The binder covers a surface toward the C-terminal end of its target, a Complex 1 LYR protein domain-containing protein from Oomycota. This surface consists of helical stretches, where charged and hydrophobic side chains are interspersed, and the loop that follows them. The binder is a nanobody, whose three variable loops are called CDR1, CDR2 and CDR3.

Target sequence: MTGIGLRREVLALYRDVLRVAKDFPDRSIGRKLQYNARELLRLRRRESNAARIQTHLEEGRDALRVYQVLQNDPELLTAIKRKKTPIADAKK

Starting nanobody: DVQLVESGGGLVQPGGSLRLSCAASGFTFGILLPGWFRQAPGKEREFIGAIIIPLRTIFYAVSVKGRFTISRDNSKNTLYLQMNSLRPEDTAVYYCAALVAVSRSSNDVEWYWGQGTLVTVSS

Modelled complex:
């Protein structure tokens, strides 16, 4: 409930979001997600207001909810990935 | 109750442009992933593009990248799809969809869908 405890929770949550974005199957999408998450985290690090820190926690949970959907929905994930050359199975 | 209402569909010639709108209302929690899908007759629903609100990023399916642009107006809770350089294969019913959190205390989410608006690209 303290501002320091809440800020630590925000940092931990965004670290998890960045980790998921780094390992995202589509590299271009993952890079965009990683960059935007880092920028949001950087802007929020200086916040000392407990109510605003709680807002940052909610926003971070929202991001995690989205990643969980993308990780658990292969159809959606496949649909948003950049398509590879259709038939170039390059001896795979 | 969450409602998504699409508008702006119609008949357009190849090479033309059209802008679709999606008005959102009735949500209790923030919309996480507003986006567009389409379904051509006899085909499966195809993802077009979406905004990931918490991460301020937008992504598009390869088939429409460079031709379609998604934007939103937060003051009106409206999502837009600007479609340029339209081709006959873009003919489909276009659906607005949004991923919304179910509660504050769980990670559960739910998709809400609009009724669809028809876009026909034909000479």
């Amino acid at each position: 409930m303290t501002g320091i405890g809440l800020r630590r929770e925000v940092l931990a949550l965004y670290r998890d979001v960045l980790r998921v974005a780094k390992d995202f199957p589509d590299r271009s999408i993952g890079r965009k997600l990683q960059y935007n998450a880092r920028e949001l985290l950087r802007l929020r690090r200086r916040e000392s207001n407990a109510a605003r820190i709680q807002t940052h926690l909610e926003e971070g949970r929202d991001a995690l909810r989205v990643y969980q959907v993308l990780q658990n929905d292969p159809e959606l994930l496949t649909a948003i990935k950049r398509k590879k050359t259709p038939i170039a199975d390059a001896k795979k | 109750d969450v409602q998504l209402v699409e508008s702006g569909g119609g008949l357009v010639q190849p090479g033309g442009s059209l802008r679709l709108s999606c008005a959102a209302s009735g949500f209790t929690f923030g919309i996480l992933l507003p986006g567009w899908f389409r379904q051509a007759p006899g085909k499966e629903r195809e993802f077009i593009g979406a905004i990931i609100i918490p991460l301020r990023t937008i992504f598009y399916a390869v088939s429409v990248k460079g031709r379609f642009t998604i934007s939103r107006d937060n003051s009106k809770n409206t999502l837009y799809l600007q479609m340029n350089s339209l081709r006959p294969e873009d003919t489909a019913v276009y659906y607005c969809a949004a991923l919304v959190a179910v509660s504050r205390s769980s990670n559960d989410v739910e998709w809400y869908w609009g009724q669809g608006t028809l876009v026909t690209v034909s000479s």

Every structure here is a computed model, and every effect on binding comes from a calculated assessment of the interface, not from an experiment. Residues are numbered sequentially along each chain, without an antibody numbering scheme. Each step makes one or two substitutions in the best design so far, called the reference, and is compared with it.

## Step 1: S105Y/S106T

Two neighboring CDR3 serines become a tyrosine and a threonine. The starting design cannot be placed reliably on the target, so neither serine has known partners. The computed interface score for S105Y/S106T is likely about equal to that of the reference. The variant's placement is also uncertain, leaving no contacts to interpret, and the start remains the reference.

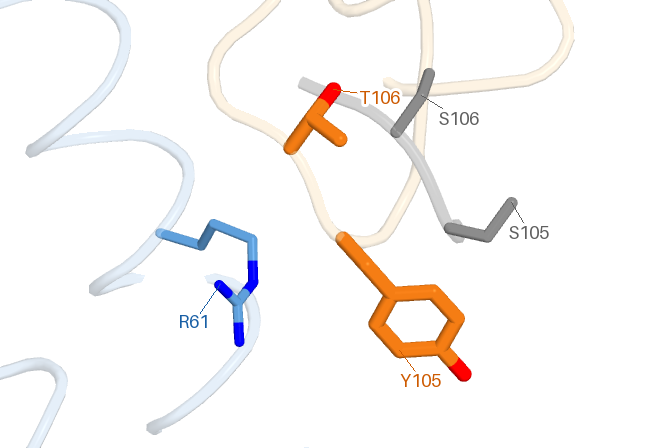
S105Y/S106T near target R61, with old side chains in gray, new ones in orange and target residues in blue. Throughout, dashed lines are the polar contacts of just the one model drawn; the text follows the consensus of the predictions, so the two can differ.

## Step 2: L55E

CDR2 residue L55, whose contacts are undefined, becomes a negatively charged glutamate. In this mutant, predicted target binding is diminished. Neither design settles into a dependable orientation, so the structures cannot say why, and the substitution is dropped.

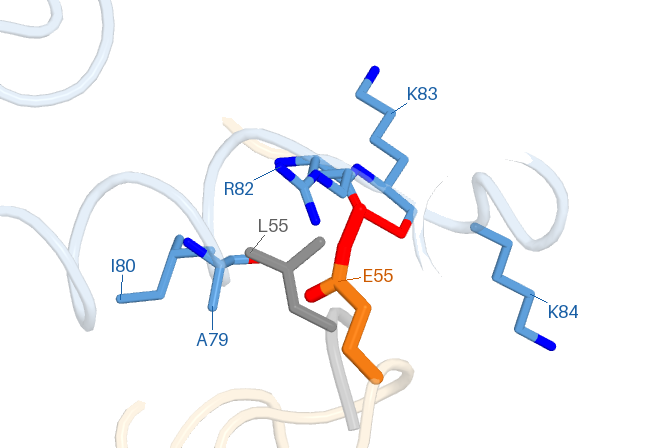
L55E with target A79, I80, R82, K83 and K84, the old binder superimposed on the new pose.

## Step 3: L32V/F59M

L32 in CDR1 shortens to valine, and F59 in CDR2 trades its ring for a flexible methionine. Neither old residue has assignable contacts. The L32V/F59M change is predicted to be roughly neutral for binding. In the variant, V32 rests against target D62 and V66, and M59 against target L76 and I80. Plausible contacts alone do not make a better design, and the reference stays.

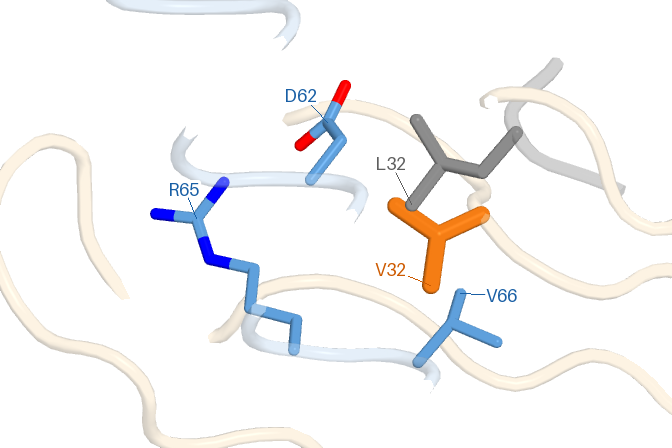
L32V beside target D62, R65 and V66.

## Step 4: T57N

Asparagine replaces CDR2 residue T57, another small polar residue with no established partner. The modelled interface for T57N likely rates about the same as that of the reference. N57 only grazes target K32, probably too lightly to matter, and threonine is retained.

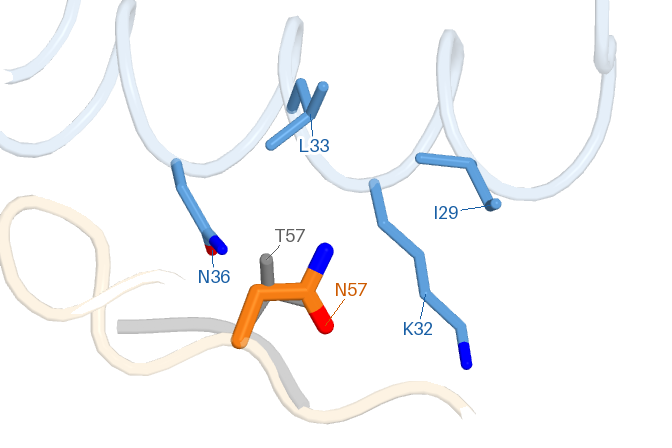
T57N with target I29, K32, L33 and N36.

## Step 5: P54V/A101P

CDR2 loses a proline to valine, while CDR3 gains one in place of alanine. The contacts of P54 and A101 are unknown. For mutant P54V/A101P, predicted target binding is greatly enhanced, and it becomes the reference.

The binder now has a definable position on the helical surface. V54 packs against target E59, D62 and A63, and P101 against target R65. Charged residues have hydrocarbon segments too, and compact nonpolar side chains can lie along them. Because proline restricts the backbone, the pair may also relax CDR2 and steady CDR3 in a useful shape. The two substitutions arrive together, so neither can be given the credit alone.

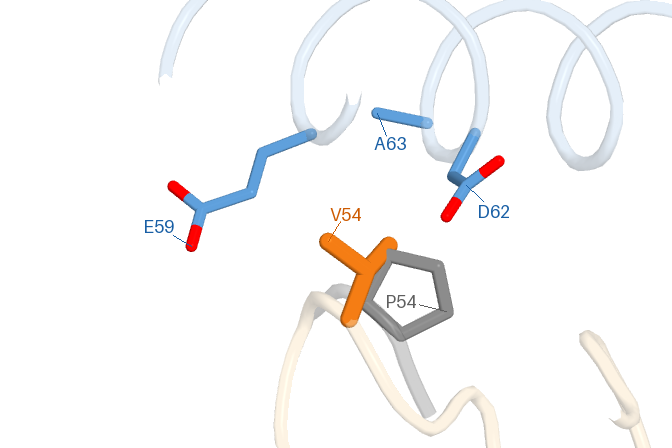
P54V with target E59, D62 and A63, the old binder superimposed on the new pose.

## Step 6: R56I/S103W

R56 in CDR2, which has no persistent target contact, becomes isoleucine. S103 in CDR3, which makes a backbone hydrogen bond to target R65, becomes tryptophan. The R56I/S103W change is predicted to hurt binding severely and is discarded. The binder can no longer be placed with confidence. Tryptophan may be too large for this part of CDR3, but the loss of arginine could equally be responsible.

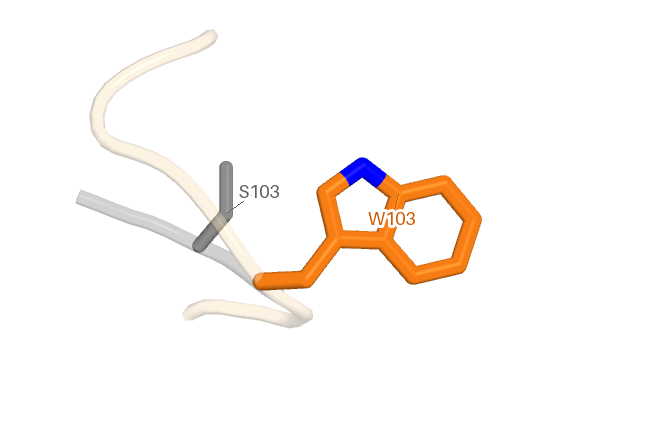
S103W, with the variant overlaid on the earlier design's pose and no target residue near enough to draw.

## Step 7: R56L

Here R56 changes alone, to leucine, so a charged residue without a steady partner becomes hydrophobic. The computed interface score for R56L is likely far worse than that of the reference, which stands.

L56 finds no steady partner either, but the binder shifts. Its I52 leaves target V66, which its L32 now meets, and its V54 leaves target E59. Binder K65 also moves away from the like-charged target R82, evidently without compensating. Arginine may therefore help position CDR2 indirectly.

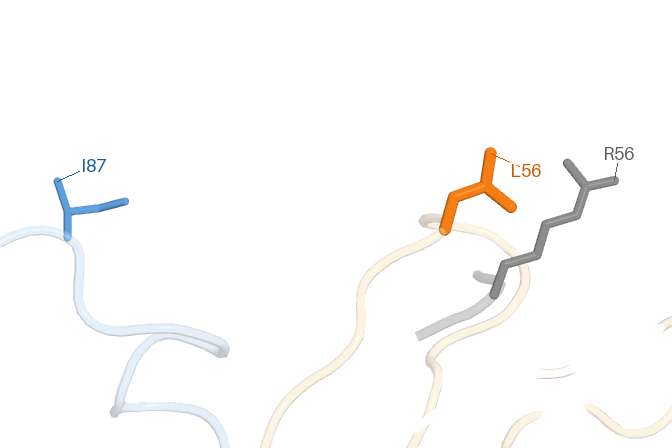
R56L near target I87.

## Step 8: I51T/P101L

I51 in CDR2, with no consistent target contact, becomes threonine, and P101 in CDR3, which lies against target R65, becomes leucine. The mutant's predicted binding is sharply diminished, and it is set aside.

T51 has no regular partner, and L101 merely brushes target D62. In a shifted pose, binder R104 forms a salt bridge with target D62 and meets target E58, while binder L32 reaches target V66. However, binder S103 and R104 lose their backbone hydrogen bonds to target R65, and binder F59 leaves target L76. This fits a role for proline in shaping CDR3 around R65, though I51T may contribute.

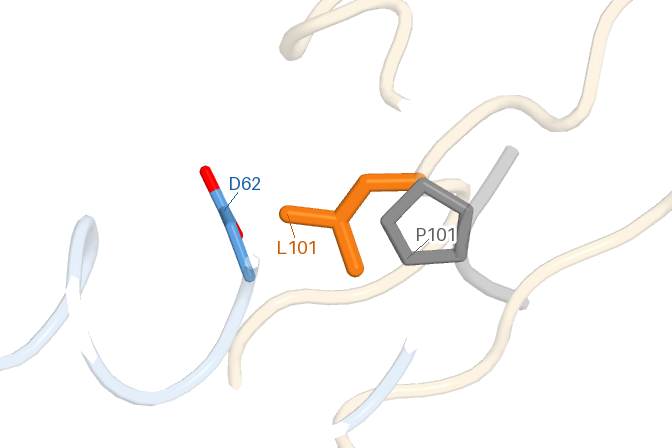
P101L near target D62, the old binder superimposed on the new pose.

## Step 9: N107R

CDR3 residue N107, in light contact with target D16, L64, R65 and Q68, becomes arginine. The N107R change is expected to hurt binding badly and is not kept.

R107 makes a salt bridge with target D16 but also approaches the positive target R19. The binder moves, losing the backbone hydrogen bond from its S103 to target R65 and the contact of its framework F47 with target E75. Its K65 again separates from target R82. Accommodating the long, charged side chain probably costs more than the salt bridge returns.

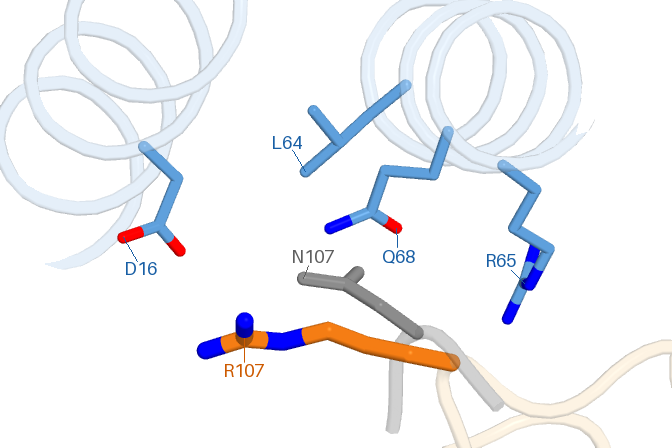
N107R among target D16, L64, R65 and Q68.

## Step 10: L99F

L99 in CDR3 sits against target V69, and phenylalanine replaces it with a larger, flatter hydrophobic group. The modelled interface for L99F likely rates far below that of the reference. No reliable placement remains. The space beside V69 may accept a branched side chain but not a rigid ring, and leucine stays.

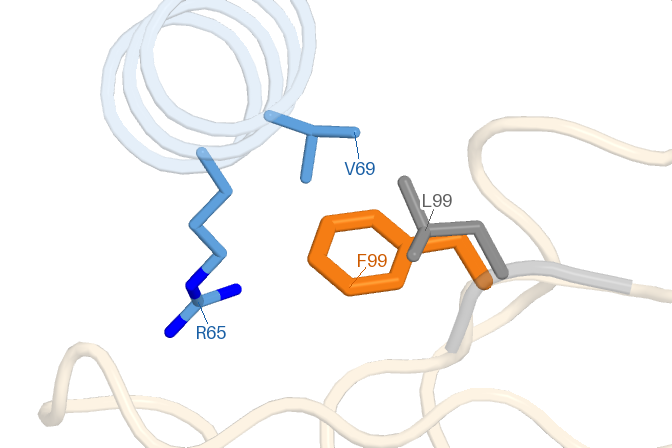
L99F with target R65 and V69.

## Step 11: L33M

CDR1 residue L33, which just reaches target V66, becomes methionine. For mutant L33M, predicted target binding is diminished, so the reference is unchanged. M33 makes only a glancing contact with target L76. This exchange of one marginal contact for another does not clearly explain the decline.

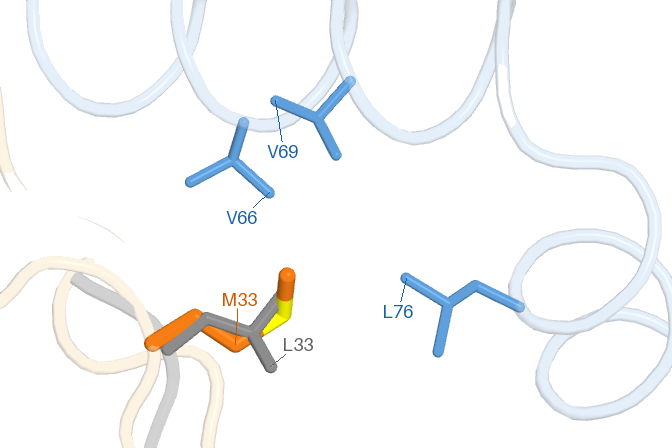
L33M with target V66, V69 and L76.

## Step 12: R56W

Tryptophan replaces CDR2 residue R56, which lacks a stable target partner in the reference. The R56W change is predicted to hurt binding greatly and is rejected.

W56 makes no lasting contact. Binder L32 gains target V66 as binder I52 loses it, binder F47 parts from target E75, and binder R104 loses its backbone hydrogen bond to target R65. Since both leucine and tryptophan fare poorly, hydrophobic bulk seems unable to replace the charge or flexible reach of arginine.

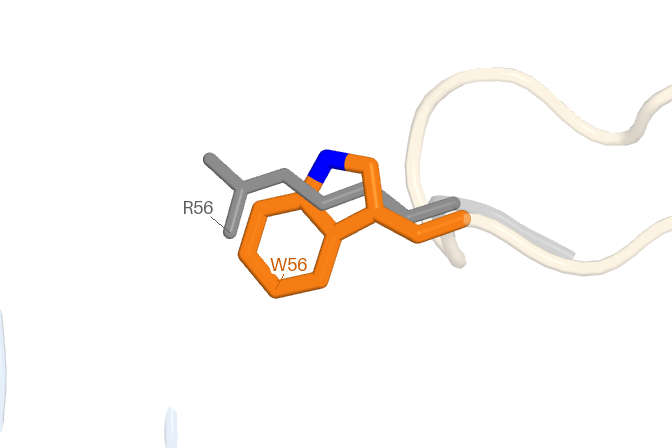
R56W, with the old binder superimposed on the new pose and no target residue near enough to draw.

## Step 13: R56F/P101G

R56 in CDR2, without a regular partner, becomes phenylalanine, and P101, the CDR3 residue resting on target R65, becomes glycine. The computed interface score for R56F/P101G is likely much worse than that of the reference, and neither substitution is kept.

The binder's orientation becomes uncertain. Glycine may loosen CDR3, but other hydrophobic replacements of R56 are damaging by themselves, so the cost of P101G cannot be separated out.

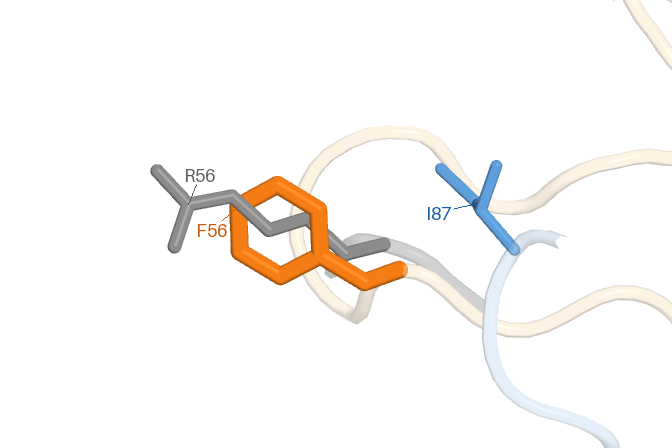
R56F near target I87, the variant overlaid on the earlier design's pose.

## Step 14: T57Q/N107D

T57 in CDR2, which skims target T85, lengthens to glutamine. N107 in CDR3, loosely touching target D16, L64, R65 and Q68, becomes aspartate. In this mutant, predicted binding is essentially preserved, and the reference stays.

Q57 lies against target K84. D107 forms a salt bridge with target R61 but sits near the negative target D16, and binder R104 loses its backbone hydrogen bond to target R65. Gains and losses may cancel. With either charge at position 107, the target presents both an attractive and a repulsive neighbor.

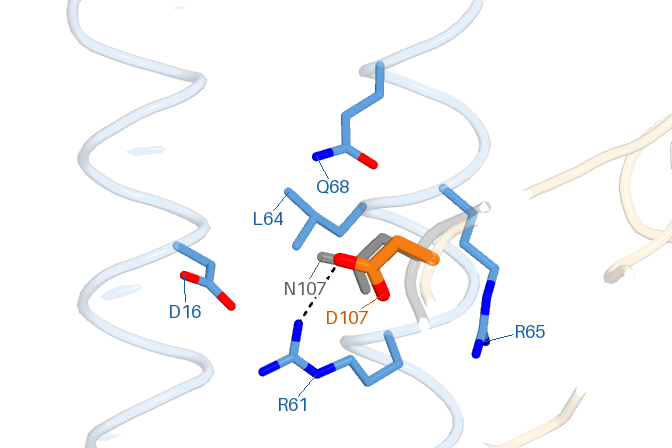
N107D among target D16, R61, L64, R65 and Q68.

## Step 15: L33M/I58T

The CDR1 substitution L33M is now paired with I58T in CDR2. L33 lightly touches target V66, and I58 lightly touches target T85. The L33M/I58T change is computed to be about neutral for binding and is not carried forward.

M33 brushes target V66 and L76, while T58 makes a backbone hydrogen bond to target K83. Because L33M alone is unfavorable in the same reference, I58T appears to offset it, perhaps through this bond to the target's loop.

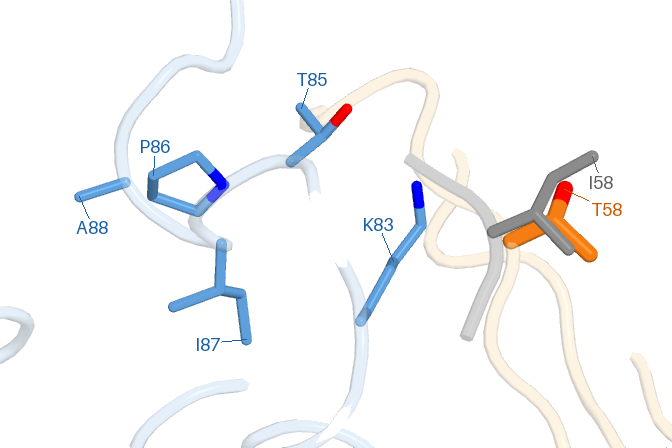
I58T beside target K83, T85, P86, I87 and A88.

## Step 16: L55E

Glutamate again replaces CDR2 residue L55, which in the present reference leans on target Y67. The computed interface score for L55E is likely better than that of the reference, and the variant takes its place.

E55 keeps the packing against Y67 and adds a hydrogen bond to it. Elsewhere, binder N107 gains a hydrogen bond to target D16. Glutamate plausibly suits tyrosine because its methylene groups can touch the ring while its carboxylate accepts a bond from the hydroxyl. The same substitution is unfavorable in step 2, before P54V/A101P, which suggests that it pays only once the binder is suitably positioned.

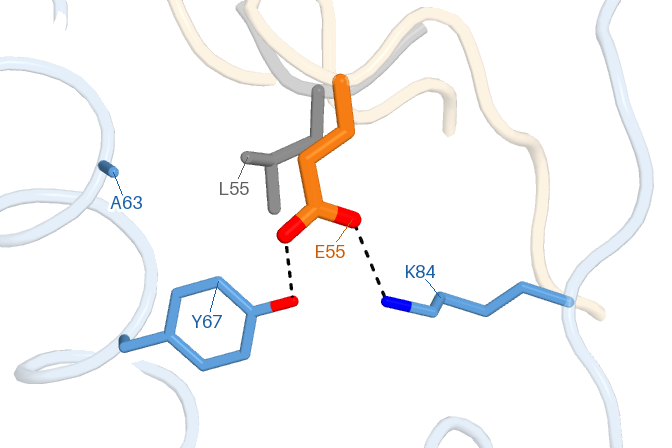
L55E with target A63, Y67 and K84.

## Step 17: V100T/S106T

Two CDR3 residues become threonine: V100, which has no sustained target contact, and S106, which makes a backbone hydrogen bond to target R65. For mutant V100T/S106T, predicted binding is approximately preserved, and the reference stands. T100 likewise lacks a partner, and T106 keeps the bond to R65. A backbone interaction can probably tolerate an extra methyl group on the side chain.

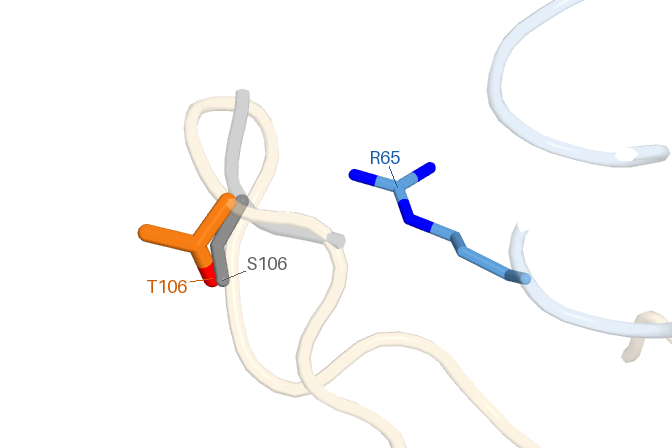
S106T beside target R65.

## What the predictions favor

The best design overall is the variant from step 16, which carries P54V/L55E/A101P. Its predicted binding is far better than that of the start, although confidence in the modelled interface is only moderate.

Final nanobody: DVQLVESGGGLVQPGGSLRLSCAASGFTFGILLPGWFRQAPGKEREFIGAIIIVERTIFYAVSVKGRFTISRDNSKNTLYLQMNSLRPEDTAVYYCAALVPVSRSSNDVEWYWGQGTLVTVSS

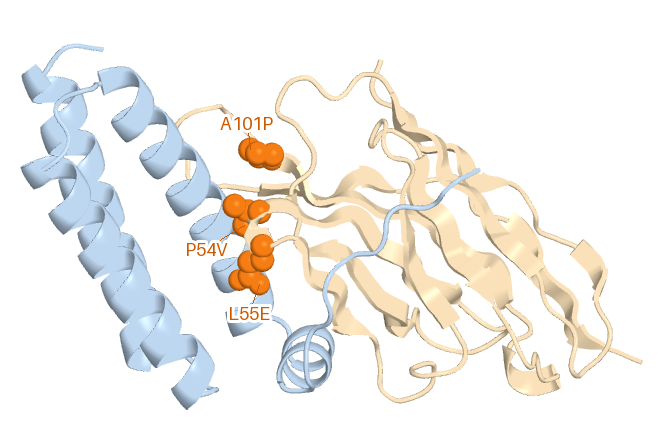
The whole final complex, with the target in pale blue, the binder in pale orange and the P54V/L55E/A101P side chains as orange spheres.

On the helical surface, the predictions favor a CDR3 shaped around target R65. In the final model, binder P101 and V109 pack against it, and binder S103, R104 and S106 make backbone hydrogen bonds to it. Binder S105 bonds to target R61, while a neutral, polar N107 bonds to both target D16 and R61. Aliphatic binder side chains supply nearby packing: L99 on target V69, I52 on V66, L32 on D62 and R65, and V54 on E59, D62 and A63. With V54 and P101 present, glutamate is preferred to leucine at binder position 55, facing target Y67.

Farther along the target, the binder's aromatic F47 and F59 together cover E75, L76, A79 and I80, and its V62 meets R82. CDR2 runs beside the target's loop, with binder R56 and I58 pairing backbone to backbone with target I87 and T85, respectively. Both also pack against I87 in the final model, as does binder I51.

The predictions argue against hydrophobic replacements for binder R56, phenylalanine at 99, arginine at 107 and methionine alone at 33. Both variants that remove P101 also fare poorly, though each carries a second substitution. Overall, they favor compact side chains against the helices, arginine retained at 56, and polar contacts added without disturbing the backbone hydrogen bonds to target R65.